Engineer: A tryptophan stands out on a strand of this site, among hydrophobic and charged neighbours. The target is a LysM peptidoglycan-binding domain-containing protein from Micrococcales, and the binder is a nanobody.

Target sequence: MGYGIGLPADGPGDCAGPAELFIGTWDGKSITEMLRPENVVDMGPREFAEGEVDYDGQGRVATYTVAAGDVVGVIGERLCIYNGVMIANLNGHKGDEPIQPGEVLVINPEAVPGFEYEDPYG

Starting nanobody: EVQLVESGGGLVQPGGSLRLSCTTSTSGSIILITGWYRQAPGKQRELVASIDRRGKLEYADSMKGRFTISRDNARNTVFLEMNNLTTEDTAVYYCNAVAVDDDLEMHPYWGQGTQVTVSS

Co-folded model of the target and the binder:
């Protein structure tokens, strides 16, 4: 594999383990949580996940800014998130509703002060 | 599994204060919400206060201003500080945790309760 031939090899390697984005409802209230948030690591840009990752003050992945052509499942793979398609639901998309270039996706709700989940289905 | 141990209940005079503690421990579960409910004789169990992993607080309307929930993550302990108590605050207070278990479903867990009695 020719990763970084002629360039510094400073990527993280393999995912340490999967993280999982949890979205559920308890007592009529929505609960959103990145389970195993320490496992969320940027593995670097790839085709269909070329956007920009931003971090909070503690070094946690907080948001992802969508590039043209990005696919949410591949964004999840780049970030070591087992169920990456749920990133779309977290950010208000239903079903196969596409993410849009320039959209800022919340990845870890705990890392984004003031984030409020709005269930796209209700 | 989630285990919850309450402490801090007891007898107090009207106008007094108490601090309840709830220490949690887990095996295979991830706690999403910890909180306090209470049940007075002949009444339904009602929410008092809750705190989620991000520190977002919720209080029942009747408790606002008098009760404070807080958390010490280092000791896995959630506190309920109760001030300006009245006889209507007499109840069994229950610690509650909502957690995701290995089945990826949310389940409630309850402590055994601690009695708070407000009387002269």

Analyst: Every structure and outcome here is computed from models of the interface, and none is measured. Numbering runs sequentially along each chain, without an antibody scheme.

Engineer: The first step is Arg54 to His in CDR2. The arginine hydrogen-bonds to target Thr32 and lies against target Pro109 and Glu110. True or false: the substitution weakens predicted binding.

Analyst: False, predicted binding strengthens, and His54 enters the working design. It touches and hydrogen-bonds to target Glu33 and Glu110, so a compact ring may fit between these acids better. Elsewhere, binder Tyr37 gains a hydrogen bond to target Trp26, and some CDR3 contacts shift.

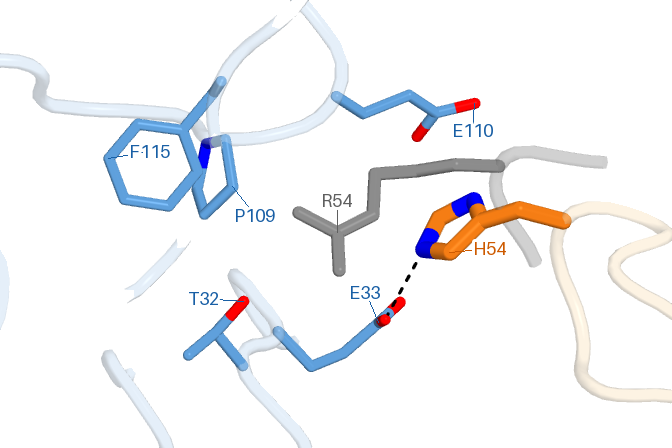
Arg54 to His, with the old side chain gray, the new one orange, and target residues including Thr32, Glu33, Pro109 and Glu110 blue. In every panel, a dashed line is a polar contact in that particular model; some don't hold up in repeat predictions, and the text doesn't count them.

Engineer: Next come Glu58 to Arg in CDR2 and His107 to Tyr in CDR3. Glu58 forms a salt bridge with target Lys29, while His107 has no lasting contact. Is the target predicted to be bound less tightly?

Analyst: No, more tightly in the model, and both substitutions stay. Arg58 forms a salt bridge with target Asp27, hydrogen-bonds to its backbone and still touches Lys29. Tyr107 finds no regular partner, so arginine is the likelier contributor, though this step doesn't isolate it.

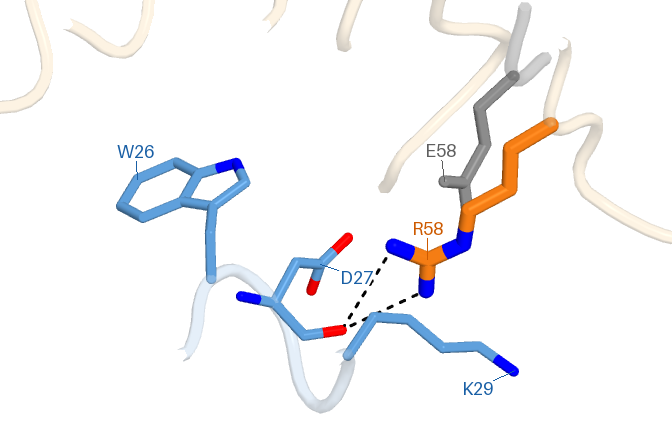
Glu58 to Arg beside target Trp26, Asp27 and Lys29.

Engineer: Take His54 to Asp with Pro108 to Glu in CDR3. The histidine bonds to target Glu33 and Glu110, and the proline rests on target Trp26. What is the expected outcome relative to the working design?

Analyst: Binding is likely much impaired, so neither is kept. The model cannot place this binder reliably, leaving no contacts to read. Plausibly Asp54 repels the target's glutamates, Glu108 suits an aromatic surface poorly, or both.

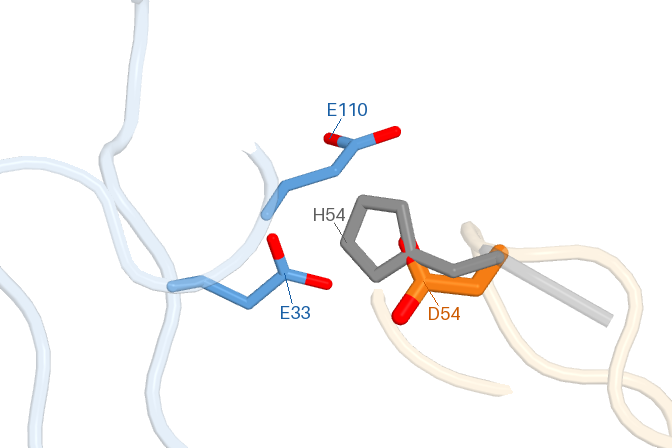
His54 to Asp beside target Glu33 and Glu110.

Engineer: Within CDR3, Val100 touches target Phe22 and Leu35, and Pro108 touches target Trp26. Would Val100 to Tyr with Pro108 to Gln leave predicted binding unaffected?

Analyst: No, it is predicted to drop sharply, and both are discarded. No dependable arrangement of the complex emerges. Each adds a polar group near hydrophobic target residues, which may be costly, but their effects can't be separated.

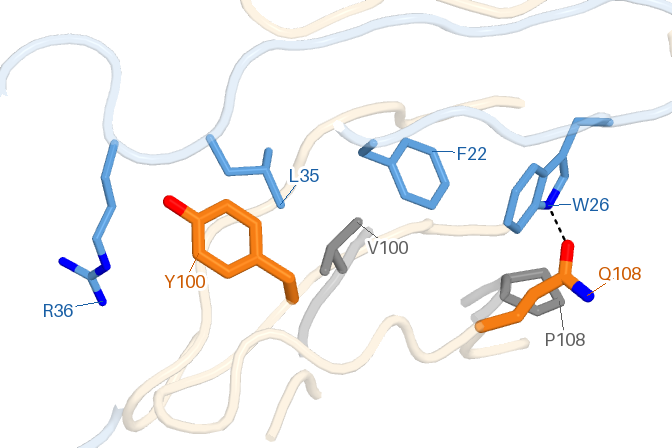
Val100 to Tyr and Pro108 to Gln with target Phe22, Trp26, Leu35 and Arg36.

Engineer: Arg53 in CDR2 lies along target Glu33 and forms a salt bridge with it. Assess whether Arg53 to Asp damages modelled binding.

Analyst: It does; modelled binding suffers severely, so Arg53 stays. The variant's placement is uncertain, but the likely cause is that a salt bridge gives way to two negative charges facing each other.

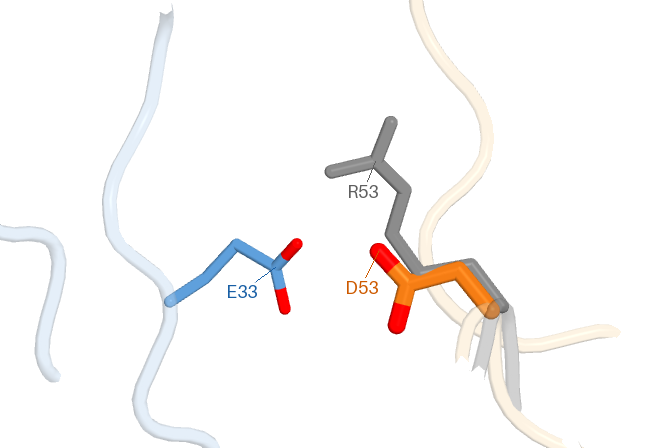
Arg53 to Asp near target Glu33, with the variant laid onto the earlier design's pose.

Engineer: Now Val98 to Thr and Leu104 to Phe, both in CDR3. Val98 touches target Trp26, and Leu104 touches target Glu20. True or false: the pair makes a weaker predicted binder.

Analyst: True, it is predicted to be weaker, and the working design stands. Both new residues keep those partners, but binder Tyr37 loses hydrogen bonds to target Trp26 and Asp27, and binder Ile33 leaves target Ile31. Threonine's polarity or phenylalanine's bulk may shift how the binder sits.

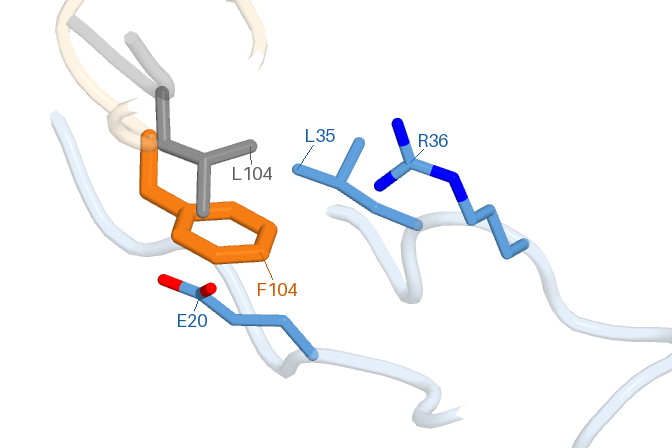
Leu104 to Phe with target Glu20, Leu35 and Arg36.

Engineer: This step combines Arg58 to Glu with Val98 to Leu. Arg58 engages target Asp27 and Lys29, and Val98 meets target Trp26. Will the modelled grip on the target be less tight?

Analyst: Yes, it is predicted to loosen, so neither carries forward. Leu98 still meets Trp26, and Glu58 recovers the salt bridge to Lys29 but gives up Asp27. That suggests Asp27 is the more valuable partner, although the larger leucine may share the blame.

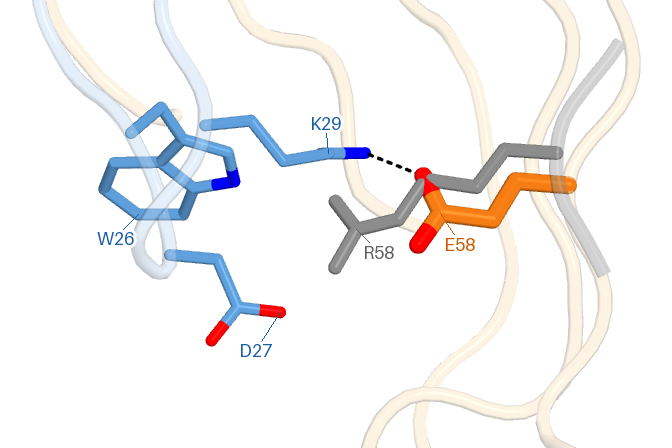
Arg58 to Glu beside target Trp26, Asp27 and Lys29.

Engineer: Val100 sits against target Phe22 and Leu35. Give me the expected outcome of Val100 to Ile relative to the working design.

Analyst: Binding is likely comparable, and valine remains. Isoleucine touches the same residues. Both side chains are branched and hydrophobic, and the extra carbon apparently adds little.

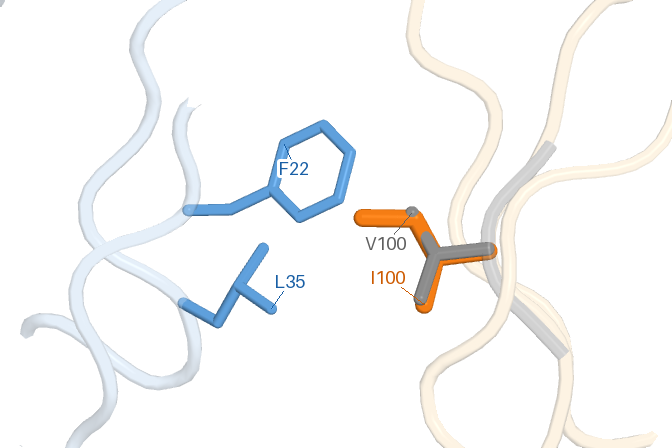
Val100 to Ile with target Phe22 and Leu35.

Engineer: Consider Arg58 to Glu with Val100 to Trp, changing the residue by target Asp27 and Lys29 and the one by target Phe22 and Leu35. Is it true that computed binding would be unaffected?

Analyst: No, computed binding drops, and both are set aside. Trp100 keeps valine's partners, while Glu58 loses Asp27 and touches Lys29 without a salt bridge. The lost polar contacts could explain it, leaving tryptophan's own effect unclear.

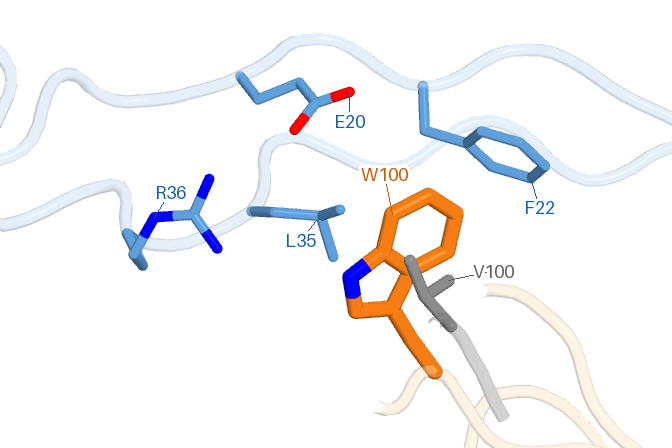
Val100 to Trp with target Glu20, Phe22, Leu35 and Arg36.

Engineer: In CDR1, Leu32 nestles against target Phe22 and Glu33. Does Leu32 to Tyr damage predicted binding?

Analyst: It does; predicted binding suffers greatly, and leucine is retained. The model finds no convincing way to seat the variant. Perhaps this spot has no room for a longer, rigid ring with a hydroxyl tip.

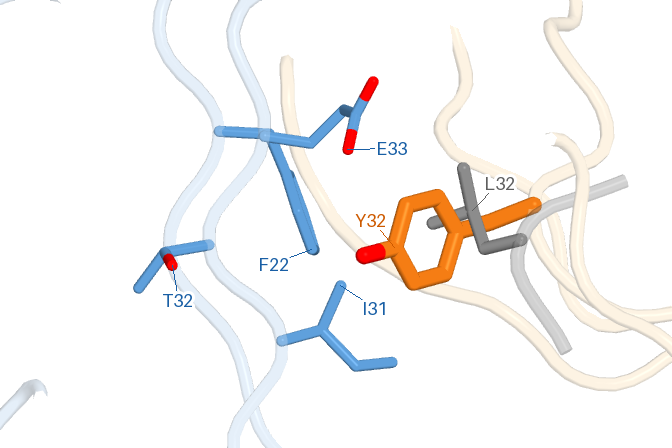
Leu32 to Tyr with target Phe22, Ile31, Thr32 and Glu33.

Engineer: Pro108 rests on target Trp26. True or false: Pro108 to Trp makes the nanobody a weaker binder in the model.

Analyst: True, modelled binding weakens, so proline stays. Trp108 still touches Trp26, but in the binder's framework, Trp110 loses that contact and Tyr37 loses its hydrogen bonds to target Trp26 and Asp27. The large ring seems to displace useful neighbours.

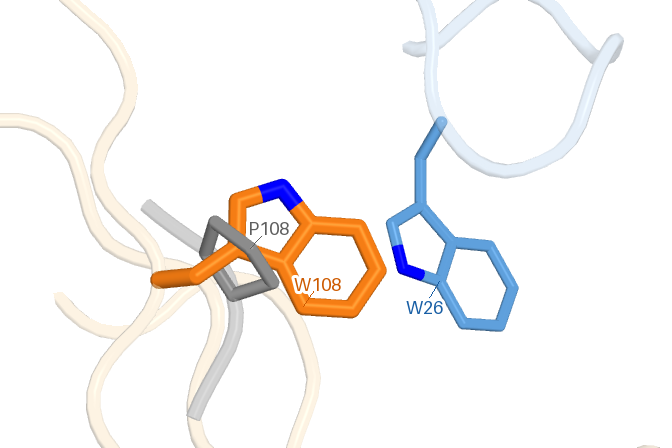
Pro108 to Trp beside target Trp26.

Engineer: Next are Ser29 to Asp in CDR1 and Asn96 to Val in CDR3. Ser29 has no consistent contact, and Asn96 only grazes target Trp26. Should we expect the target to be bound less tightly?

Analyst: No, the prediction is far tighter binding, and both join the working design. Val96 and binder Tyr37 now press against Trp26, and binder Leu32 reaches target Ile31, though His54 loses its hydrogen bond to target Glu110. Replacing a polar amide with a hydrophobic group probably encloses the tryptophan better. Asp29 has no stable partner, but an indirect contribution can't be excluded.

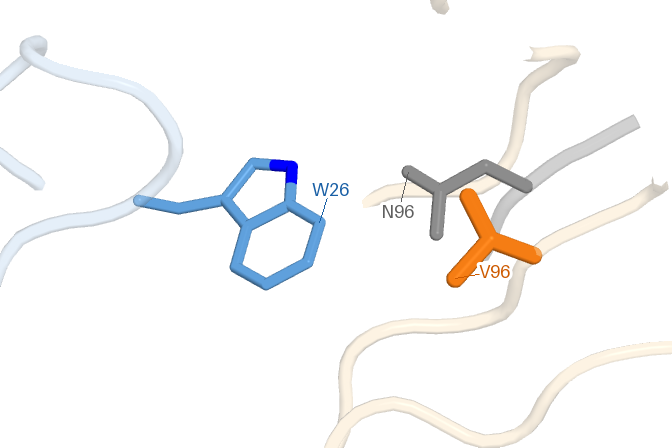
Asn96 to Val beside target Trp26.

Engineer: His54 now hydrogen-bonds to target Glu33 and touches target Glu110, while Val98 meets target Trp26. What is expected from His54 to Arg with Val98 to Leu?

Analyst: Binding is likely much impaired relative to the working design, which is unchanged. Arg54 leaves Glu33 for the backbone of target Thr32, lying against target Pro109 and Glu110. Leu98 keeps Trp26, but binder Ile33 loses it. Both the missing Glu33 bond and crowding around the tryptophan could matter.

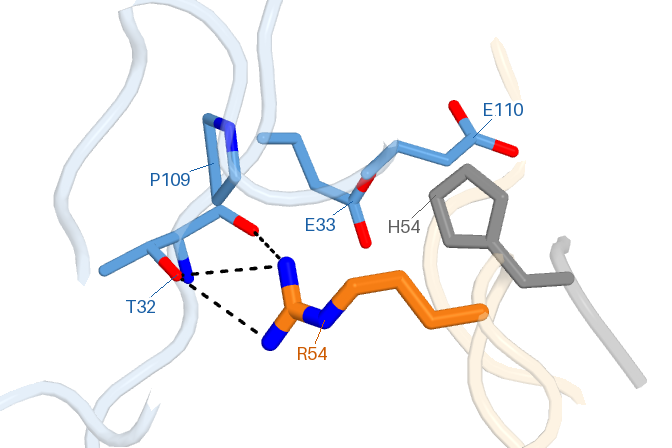
His54 to Arg with target Thr32, Glu33, Pro109 and Glu110.

Engineer: Arg58 holds target Asp27 and touches target Lys29, and Val98 borders target Trp26. Would Arg58 to Trp with Val98 to Trp leave predicted binding as it is?

Analyst: No, predicted binding falls, and neither is adopted. Trp58 makes no persistent contact. Trp98 touches Trp26, whose surroundings rearrange: binder Leu47 and Ser50 gain contact with it, while Tyr37 and Pro108 lose theirs. The gains apparently fail to offset those losses and the missing salt bridge.

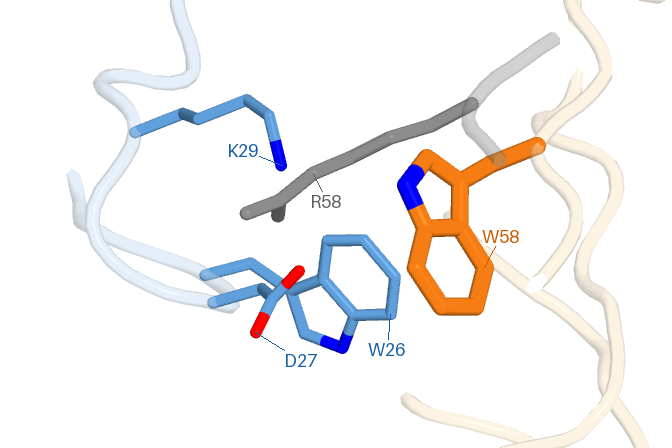
Arg58 to Trp beside target Trp26, Asp27 and Lys29.

Engineer: Leu32 now touches target Phe22, Ile31 and Glu33, and Pro108 still meets target Trp26. Assess whether Leu32 to Tyr with Pro108 to Ala damages computed binding.

Analyst: It does; computed binding suffers heavily, and the pair is dropped. Ala108 keeps Trp26, but Tyr32 loses Phe22. Binder Ile30 also parts from target Leu35, and His54 no longer sits snugly against Glu33. Tyrosine is the main suspect, given its earlier result alone.

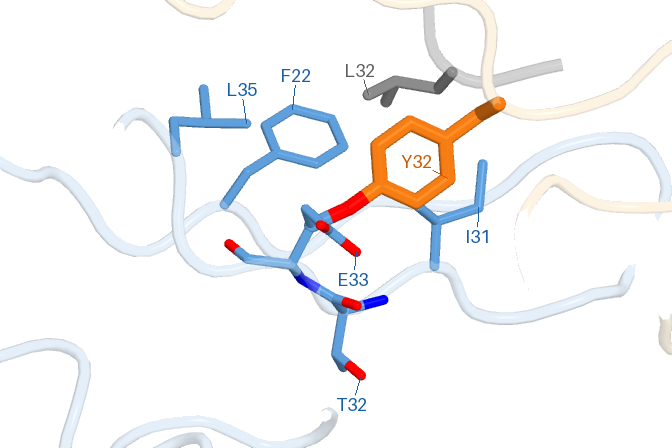
Leu32 to Tyr with target Phe22, Ile31, Thr32, Glu33 and Leu35.

Engineer: Take Pro108 to Ala alone, at that same contact with target Trp26. True or false: predicted binding weakens.

Analyst: False; predicted binding barely shifts, and the working design keeps proline. Alanine also touches Trp26, so a small nonpolar residue seems sufficient. This points to Tyr32 as the cause of the previous step's loss.

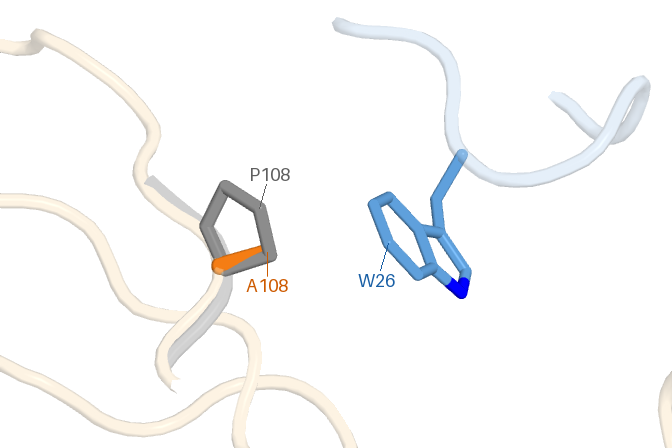
Pro108 to Ala beside target Trp26.

Engineer: Which design comes out best overall?

Analyst: The one carrying Ser29 to Asp, Arg54 to His, Glu58 to Arg, Asn96 to Val and His107 to Tyr. It is predicted to bind far better than the starting nanobody, with a confidently modelled interface.

Final sequence: EVQLVESGGGLVQPGGSLRLSCTTSTSGDIILITGWYRQAPGKQRELVASIDRHGKLRYADSMKGRFTISRDNARNTVFLEMNNLTTEDTAVYYCVAVAVDDDLEMYPYWGQGTQVTVSS

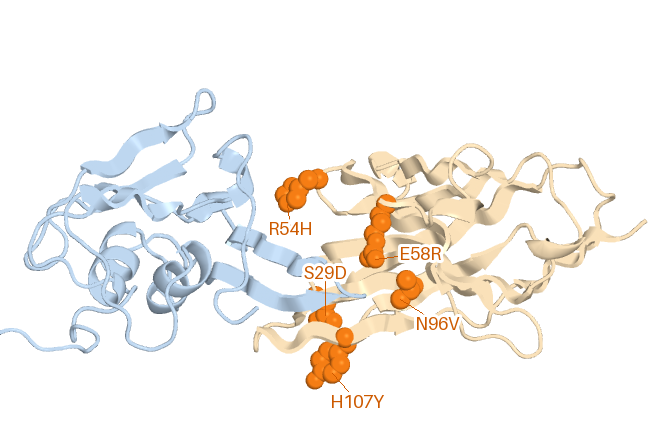
The whole final complex, with the target pale blue, the binder pale orange and the side chains that differ from the start as orange spheres.

Engineer: So what does this target want from a binder?

Analyst: The predictions favor a close, largely hydrophobic enclosure for target Trp26, formed by binder Ile33, Tyr37, Val96, Val98, Met106, Pro108 and Trp110, with Tyr37 also hydrogen-bonding to target Trp26 and Asp27. Compact side chains suit it: valine at 96 and 98, and proline or alanine at 108. Around target Phe22, they favor leucine at binder position 32 and valine or isoleucine at 100.

For the target's acids, they favor positive charges and hydrogen-bond donors: binder Arg53 and His54 at Glu33, and Arg58 at Asp27. They argue most directly against aspartate at 53, tyrosine at 32 and tryptophan at 108, and prefer histidine to arginine at 54. Acids at 54 or 58, polar residues at 108, larger or polar residues at 98, and aromatics at 58, 100 or 104 also look unfavorable, though that evidence comes only from paired substitutions.